# Fitting a nanobody to holo-[acyl-carrier-protein] synthase

A site made largely of loops, with oily and charged side chains close together, asks a binder to cover nonpolar surface without stranding polar groups. The target here is holo-[acyl-carrier-protein] synthase from a Marinimicrobia bacterium, possibly just one domain of it. All structures and binding effects are computed, and none has been tested experimentally.

Target sequence: MTSKIFIGTDIVQIERIRTLLSSENDKFVSKVFTENEASYCKSKANPSIHFAGRFAAKEAIKKCILSSSVIDSLDFKDIEVLPKSNGAPTVTKINKIPYSDLQVSISHEKDYAIAMAMILL

Starting nanobody: EVQLVESGGGLVQAGGSLRLSCVASGIINDDSWLAWYRQPPGNERDWVATIFRDLSVYADSVKGRFTVSRDNAKNTLYLQMNSLEPEDTATYYCWDEKRKIWGQGTLVTVSS

Predicted structure:
């Protein structure tokens, strides 16, 4: 019986996210983000950056879990990433996946958001 | 082939408790990835709880009221359901993630 570490990364072009957010039907937001995430991101001066960061984080987490081979599907809305009191991103909810530890980090540059995730099972 | 058989469902008044069992015809051990799902009448099957080794995770709607556990010696998965609400009315299914198999389901009806 050994615990194993799995990692995942993702990089997202912020302009791609901005284009998806300007869609009239809001399907992207309702399919990918929890209500708490959407409310948080919309409250920021530049929502596109924060949505892109969360999108990259969720993709990194999904890759992390898929690498473990313990589950073959996880919806974006099964994952919630919100800031701690110090502003750092944290996974506040993840459905279906019991874990010992789950960490996420987000960074962005002018054109891109990147995220890394690590899960200990 | 391995089969899963749920039992323990029934009619209970709101505020009551039930314990569901899921017996596997094959081996359940610490590496088993087991879950409970439920299907309310006329709705899709919803995830309830997952257990892996000593780790468990619960849907928000059942946290604090439901407890998943297993007895490897009996190849059995349990769901202890307390403080039942009418919204908990559903057919409850167990799921083995690695084997990709469902049980037949057991009906829980919670009356107000």
């Amino acid at each position: 019986m050994t615990s194993k570490i799995f990692i995942g990364t993702d990089i997202v072009q912020i302009e791609r996210i901005r284009t998806l957010l300007s869609s009239e039907n809001d399907k992207f937001v309702s399919k990918v983000f929890t209500e708490n995430e959407a409310s948080y991101c919309k409250s920021k001066a530049n929502p596109s950056i924060h949505f892109a960061g969360r999108f990259a984080a969720k993709e990194a987490i999904k890759k992390c879990i898929l690498s473990s081979s313990v589950i073959d599907s996880l919806d974006f809305k099964d994952i919630e990433v919100l800031p701690k009191s110090n502003g750092a991103p944290t996974v506040t909810k993840i459905n279906k996946i019991p874990y010992s530890d789950l960490q996420v980090s987000i960074s962005h540059e002018k054109d891109y958001a990147i995220a890394m995730a690590m899960i200990l099972l | 082939e391995v089969q899963l058989v749920e039992s323990g469902g029934g009619l209970v008044q709101a505020g009551g408790s039930l314990r569901l069992s899921c017996v596997a015809s094959g081996i359940i051990n610490d590496d088993s990835w087991l879950a409970w799902y439920r299907q309310p009448p006329g709705n899709e099957r919803d995830w309830v709880a997952t257990i892996f080794r000593d780790l468990s995770v619960y849907a928000d709607s059942v946290k604090g009221r439901f407890t998943v556990s297993r007895d490897n010696a009996k190849n059995t998965l349990y769901l202890q359901m307390n403080s039942l609400e009418p919204e908990d009315t559903a057919t409850y299914y167990c799921w083995d993630e690695k084997r990709k198999i469902w049980g037949q389901g057991t009906l829980v009806t919670v009356s107000s």

Numbering runs sequentially along each chain, without an antibody scheme. Every mutation is in the nanobody, and each design is built on and compared with the working design, the best so far.

## Design 1

Q: What follows from mutating serine 56 to threonine in CDR2 and lysine 98 to arginine in CDR3?

A: The pair is predicted to strengthen binding and becomes the working design. Lys98 had no steady partner, whereas Arg98 hydrogen-bonds to the backbone of target Ser69 and rests against target Val70. Position 56 only grazes target Pro98 either way, so arginine's reach and extra donors are the likelier cause.

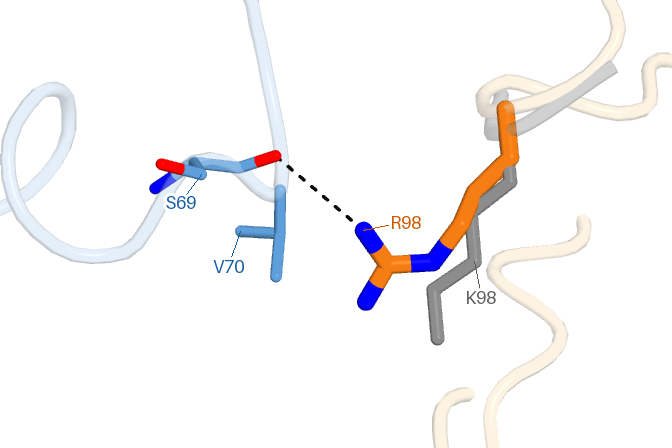
Lysine 98 to arginine near target Ser69 and Val70, with the old side chain gray, the new one orange and the target blue. Each close-up shows one of several predicted models, with close polar atoms joined by dashes; only those that persist from model to model count as bonds in the text.

## Design 2

Q: What about phenylalanine 52 to arginine and leucine 55 to phenylalanine, both in CDR2?

A: This design is predicted to bind worse and is dropped. Leu55 lay against target Pro98, Tyr99, Ser100 and Leu121. The nanobody now docks differently, with Phe55 among target Leu20, Phe28 and other nonpolar residues, and Arg52 salt-bridged to target Asp10 and Glu59. These partners apparently cannot replace the original site.

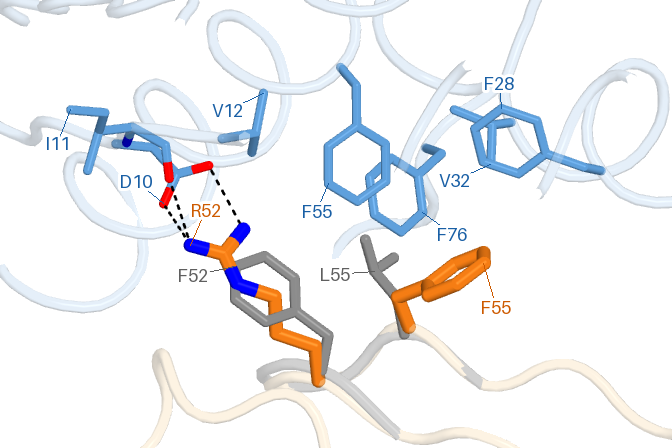
Both mutations near target Asp10, Phe28 and Phe76, with the old binder overlaid on the new pose.

## Design 3

Q: How do aspartate 31 to glutamate in CDR1 and threonine 50 to glutamate in CDR2 fare?

A: They score far below the working design, with no reliable docking. Thr50 hydrogen-bonded to the backbone of target Lys96 and touched target Pro98. A longer, charged side chain probably fits that spot poorly.

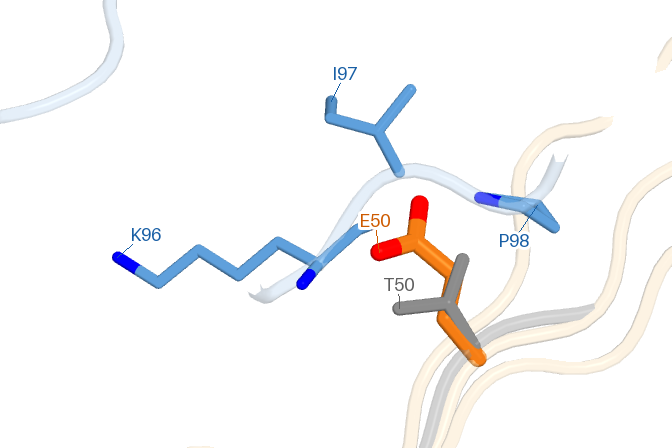
Threonine 50 to glutamate, overlaid on the earlier pose near target Lys96 and Pro98.

## Design 4

Q: What happens with aspartate 31 to isoleucine and phenylalanine 52 to leucine?

A: Affinity is expected to fall sharply. Ile31 gains contact with target Met1, and Leu52, like phenylalanine, only brushes the target. Elsewhere, binder Trp33 reaches target Ile71 while binder Trp47 loses target Asn95. These small shifts do not explain so large a drop.

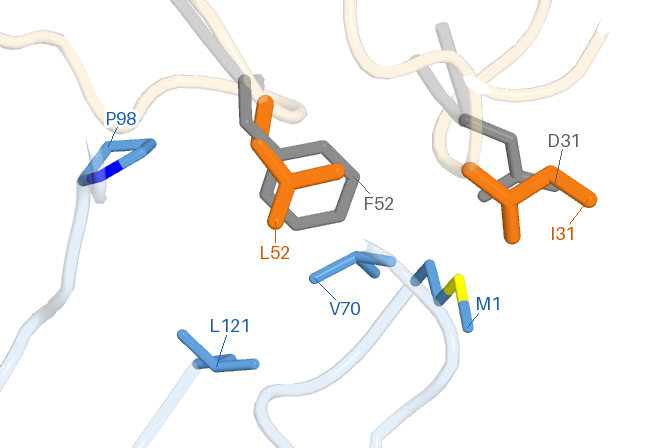
Aspartate 31 to isoleucine and phenylalanine 52 to leucine near target Met1, Val70 and Pro98.

## Design 5

Q: What comes of threonine 50 to tryptophan and threonine 56 to tryptophan?

A: The design ranks far worse. In a different pose, Trp50 meets target Leu20 and Phe28, and Trp56 makes a backbone hydrogen bond with target Lys31. The bond to target Lys96 is gone, plausibly because a large ring cannot fit where Thr50 sat.

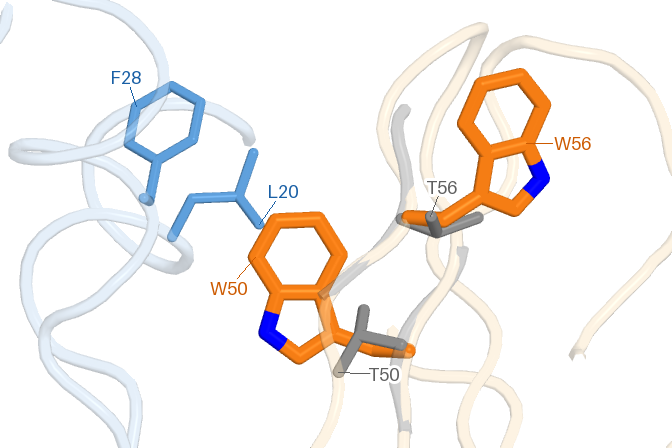
Both tryptophan mutations, with target Leu20 and Phe28 and the old binder overlaid on the new pose.

## Design 6

Q: How about aspartate 31 to asparagine and phenylalanine 52 to tyrosine?

A: Predicted binding is about the same, and neither mutation is kept. Asn31 loses a faint touch on target Met1, and Tyr52 still just skims target Pro98. Conservative changes at the interface's edge seem to matter little.

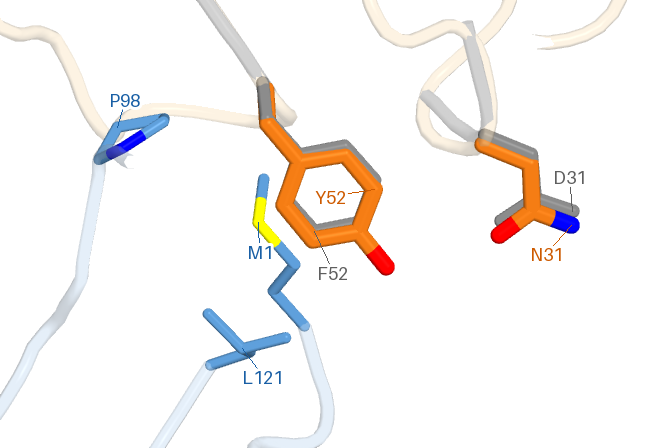
Aspartate 31 to asparagine and phenylalanine 52 to tyrosine near target Met1 and Pro98.

## Design 7

Q: What do leucine 55 to phenylalanine and arginine 98 to phenylalanine do?

A: They are predicted to weaken binding greatly, and no dependable complex emerges. Phe98 cannot make arginine's side-chain hydrogen bonds, and Phe55 may not match the target surface that leucine covered. Either could be responsible.

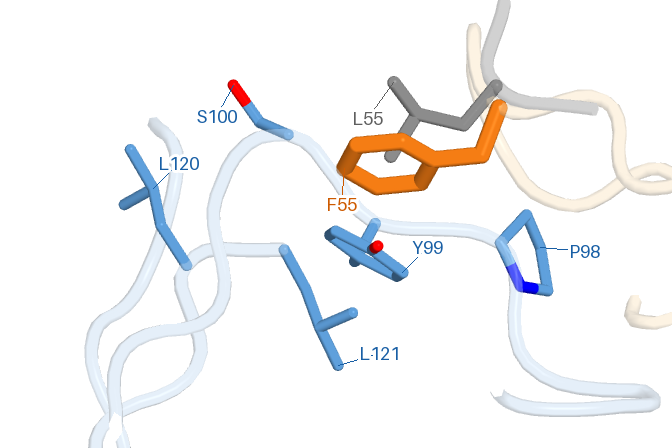
Leucine 55 to phenylalanine, overlaid on the earlier pose near target Pro98, Tyr99 and Leu121.

## Design 8

Q: In CDR3, what results from glutamate 97 to serine and lysine 100 to asparagine?

A: The design scores level with the working design, which stays. Ser97 removes a negative charge near target Asp72 and hydrogen-bonds to the backbone of target Val70, while Asn100 gives up the salt bridge to Asp72. Binder Asp60 also pairs with target Lys93. Gains and losses may cancel.

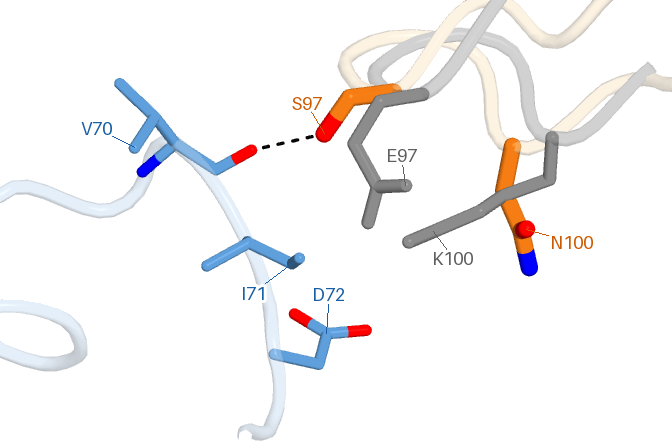
Glutamate 97 to serine and lysine 100 to asparagine near target Val70, Ile71 and Asp72.

## Design 9

Q: What is the effect of leucine 55 to glycine and valine 57 to isoleucine in CDR2?

A: Much weaker binding is predicted. Ile57 keeps valine's contacts and adds target Ile94, but Gly55 retains only a trace of contact with target Pro98. Losing leucine's nonpolar cover is the likelier cost.

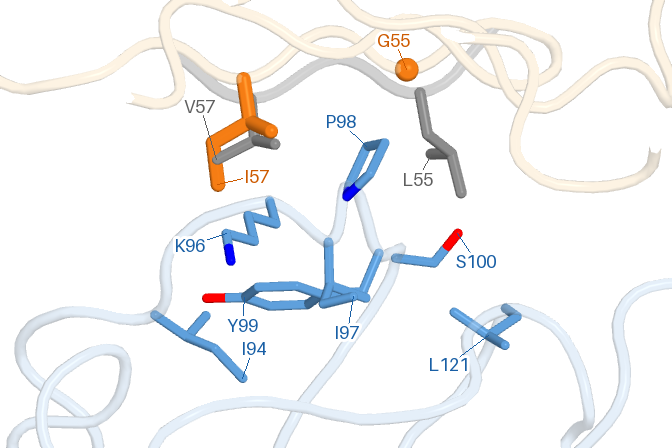
Leucine 55 to glycine and valine 57 to isoleucine along target Ile94, Pro98 and Tyr99.

## Design 10

Q: Where do phenylalanine 52 to glutamate and glutamate 97 to aspartate lead?

A: The result ranks far worse, and its docking is uncertain. Glu52 puts a charge where a ring bordered target Pro98 and Leu121. Asp97 keeps the charge that may repel target Asp72, with less carbon to offer target Ile71.

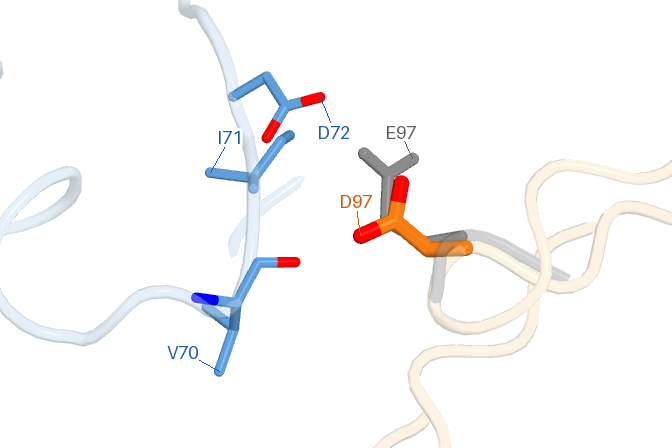
Glutamate 97 to aspartate, overlaid on the earlier pose near target Ile71 and Asp72.

## Design 11

Q: What if the mutations are arginine 98 to glycine and lysine 100 to glutamine?

A: They are expected to reduce affinity severely, leaving no convincing pose. Both side chains that linked CDR3 to target Ser69 and Asp72 disappear. Design 8 tolerated losing Lys100, which points toward Arg98, though that design had possible compensations.

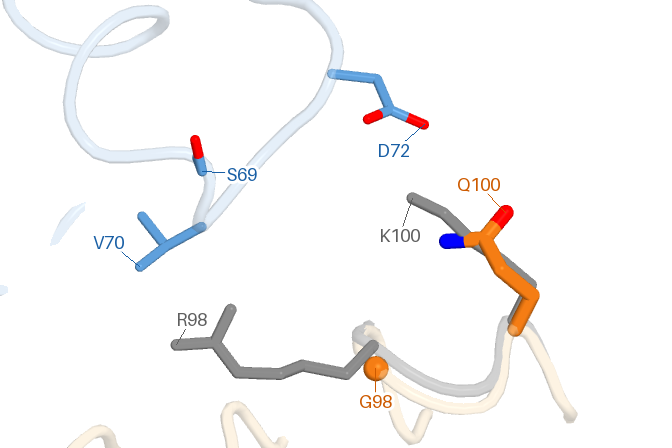
Arginine 98 to glycine and lysine 100 to glutamine, overlaid on the earlier pose near target Ser69 and Asp72.

## Design 12

Q: How do leucine 55 to valine and arginine 98 to lysine compare?

A: This version is predicted to bind far worse. The pose shifts, and neither new residue holds a steady contact. Each keeps its chemical class but is shorter, suggesting that reach matters.

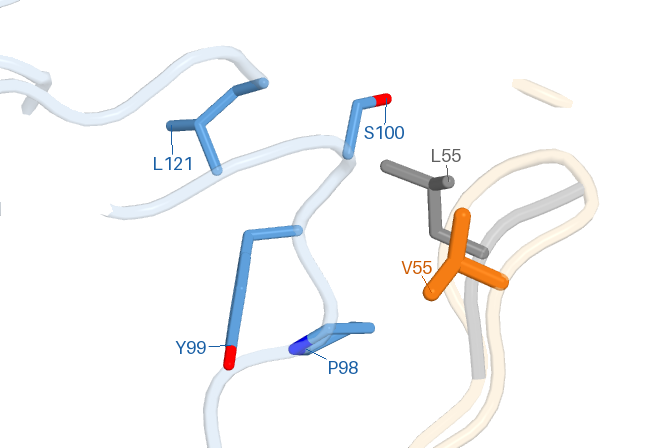
Leucine 55 to valine near target Pro98, Tyr99, Ser100 and Leu121.

## Design 13

Q: What about aspartate 30 to valine in CDR1 and threonine 50 to asparagine?

A: The pair scores far lower and yields no trustworthy pose. Asp30 had touched target Met1. Asparagine can hydrogen-bond, but may lack the branched shape that lets Thr50 engage target Lys96 and Pro98 together.

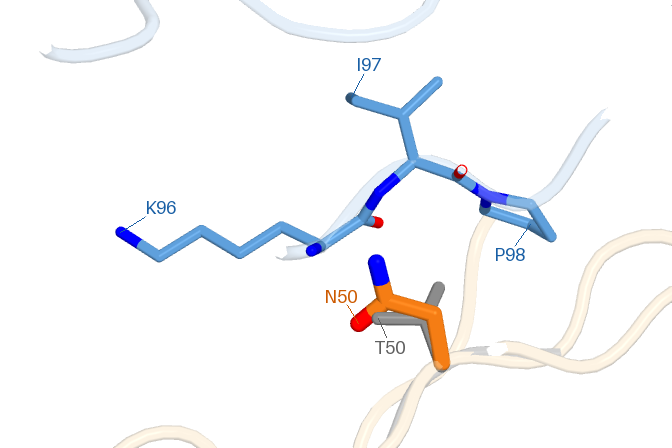
Threonine 50 to asparagine, overlaid on the earlier pose near target Lys96 and Pro98.

## Design 14

Q: What follows from tryptophan 33 to valine in CDR1 and glutamate 97 to tyrosine?

A: These mutations are expected to enhance affinity, and both enter the working design. Tyr97 keeps the contact with target Ile71 without a like charge beside target Asp72. Val33 gives up target Ile97 and Pro98 but keeps target Val70, which binder Phe52 now also presses against. Charge relief and repacking may both contribute.

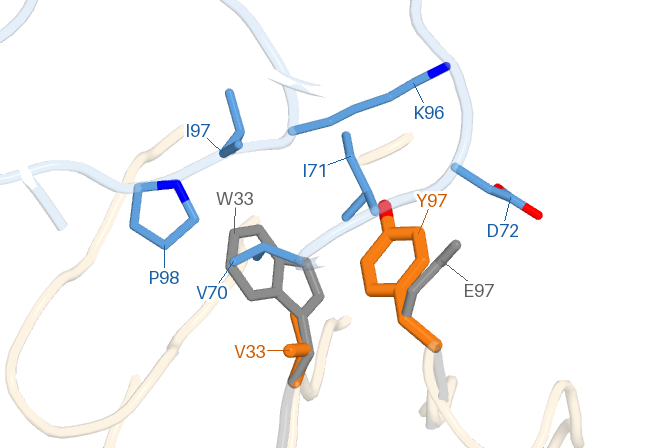
Tryptophan 33 to valine and glutamate 97 to tyrosine near target Val70, Ile71 and Asp72.

## Design 15

Q: How do arginine 53 to methionine and valine 57 to glutamine fare in CDR2?

A: The design ranks far worse, with no credible docking. Arg53 touched target Met1 and hydrogen-bonded to the backbone of target Leu121, a bond methionine's side chain cannot supply. Gln57 may also be too long for valine's place against target Lys96, Ile97 and Pro98.

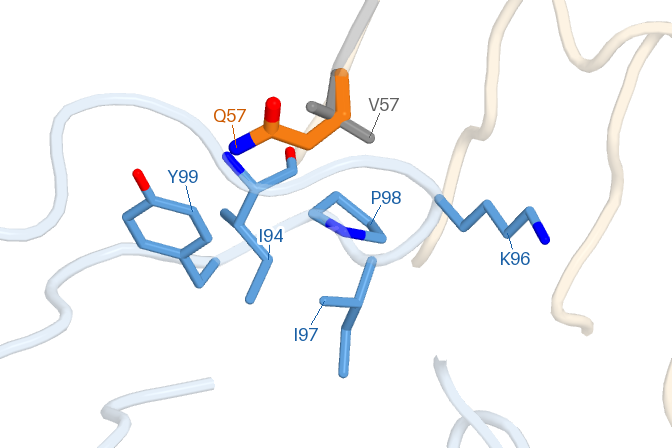
Valine 57 to glutamine, overlaid on the earlier pose near target Lys96, Ile97 and Pro98.

## Design 16

Q: What happens with aspartate 30 to isoleucine and threonine 50 to methionine?

A: Predicted binding weakens markedly. The nanobody adopts another pose, with Met50 on target Leu20 and Ile30 lacking a steady partner. Methionine has no hydroxyl for the backbone of target Lys96, and like the other replacements for Thr50, it is larger.

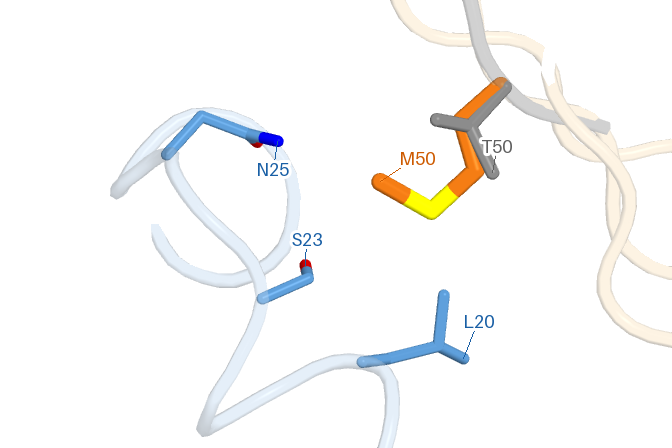
Threonine 50 to methionine near target Leu20, with the old binder overlaid on the new pose.

## Design 17

Q: What results from leucine 55 to glutamate and tyrosine 97 to arginine?

A: This scores far below the working design. Glu55 keeps target Pro98 and Tyr99 and hydrogen-bonds to target Ser100, but loses target Leu121. Arg97 touches target Ile71 and Asp72 without forming a salt bridge. Pulling these charges from water may cost more than their contacts repay.

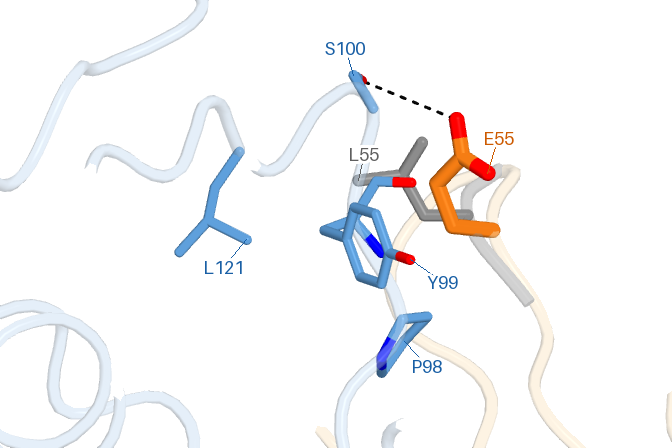
Leucine 55 to glutamate near target Pro98, Tyr99, Ser100 and Leu121.

## Design 18

Q: What do phenylalanine 52 to tyrosine and valine 57 to asparagine do?

A: They are predicted to strengthen binding, and the working design takes both. Asn57 hydrogen-bonds to the backbone of target Ile94 and Ile97 while still lying against target Ile97 and Pro98. Tyr52 simply keeps the contact with target Val70, so the compact amide probably accounts for the gain.

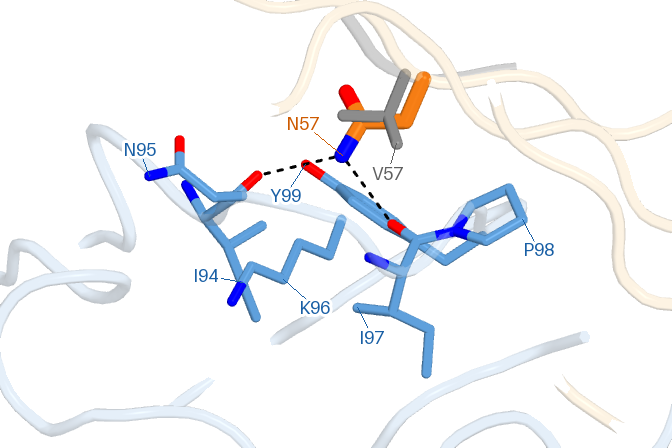
Valine 57 to asparagine near target Ile94, Ile97 and Pro98.

## Design 19

Q: What comes of leucine 55 to tyrosine and lysine 100 to threonine?

A: The nanobody is predicted to bind far worse. It docks differently, with Tyr55 on target Asn36 and Leu82, and the salt bridge to target Asp72 is lost. As with phenylalanine, a ring at position 55 may not suit the original site.

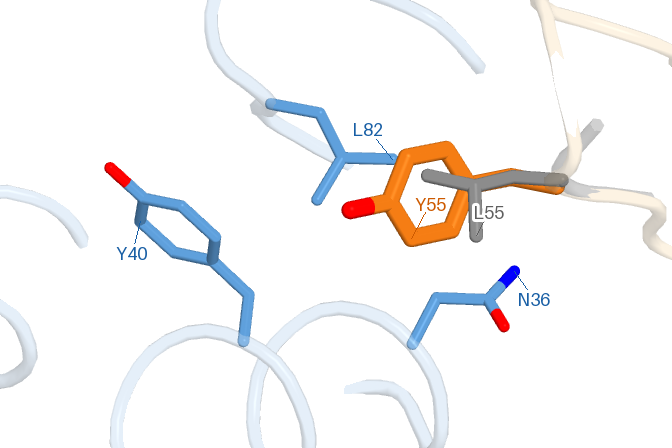
Leucine 55 to tyrosine near target Asn36 and Leu82, with the old binder overlaid on the new pose.

## What this target wants

Design 18 is the best overall, ranking far better than the start with a confidently modeled interface. It carries Val33, Tyr52, Thr56, Asn57, Tyr97 and Arg98.

Final nanobody: EVQLVESGGGLVQAGGSLRLSCVASGIINDDSVLAWYRQPPGNERDWVATIYRDLTNYADSVKGRFTVSRDNAKNTLYLQMNSLEPEDTATYYCWDYRRKIWGQGTLVTVSS

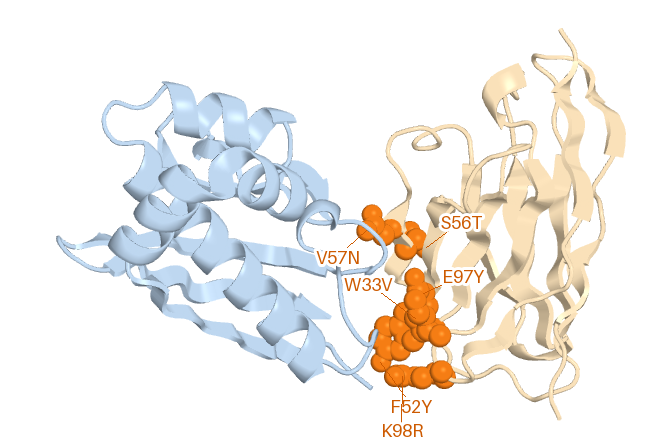
The final complex, with the target pale blue, the nanobody pale orange and mutated side chains as orange spheres.

Along the target's stretch from Ile94 to Ser100, the predictions favor a closely fitted CDR2. Small, hydroxyl-bearing Thr50 and the short amide of Asn57 bond to backbone, while nonpolar Leu55 covers target Pro98, Tyr99, Ser100 and Leu121. Framework Trp47 lies on target Asn95 and Lys96, and binder Arg53 touches target Met1.

At the target's loop from Ser69 to Asp72, they favor binder Val33 and an aromatic residue at 52 against Val70, uncharged Tyr97 on Ile71, and long Arg98 bonding to the Ser69 backbone. Binder Lys100 pairs with target Asp72 but appears more negotiable.

Mutations always came in pairs, so individual roles are inferred. The predictions argue against enlarging Thr50, replacing Leu55 or Arg98, placing charge at binder positions 52 or 97, and trading this site for contacts elsewhere on the target.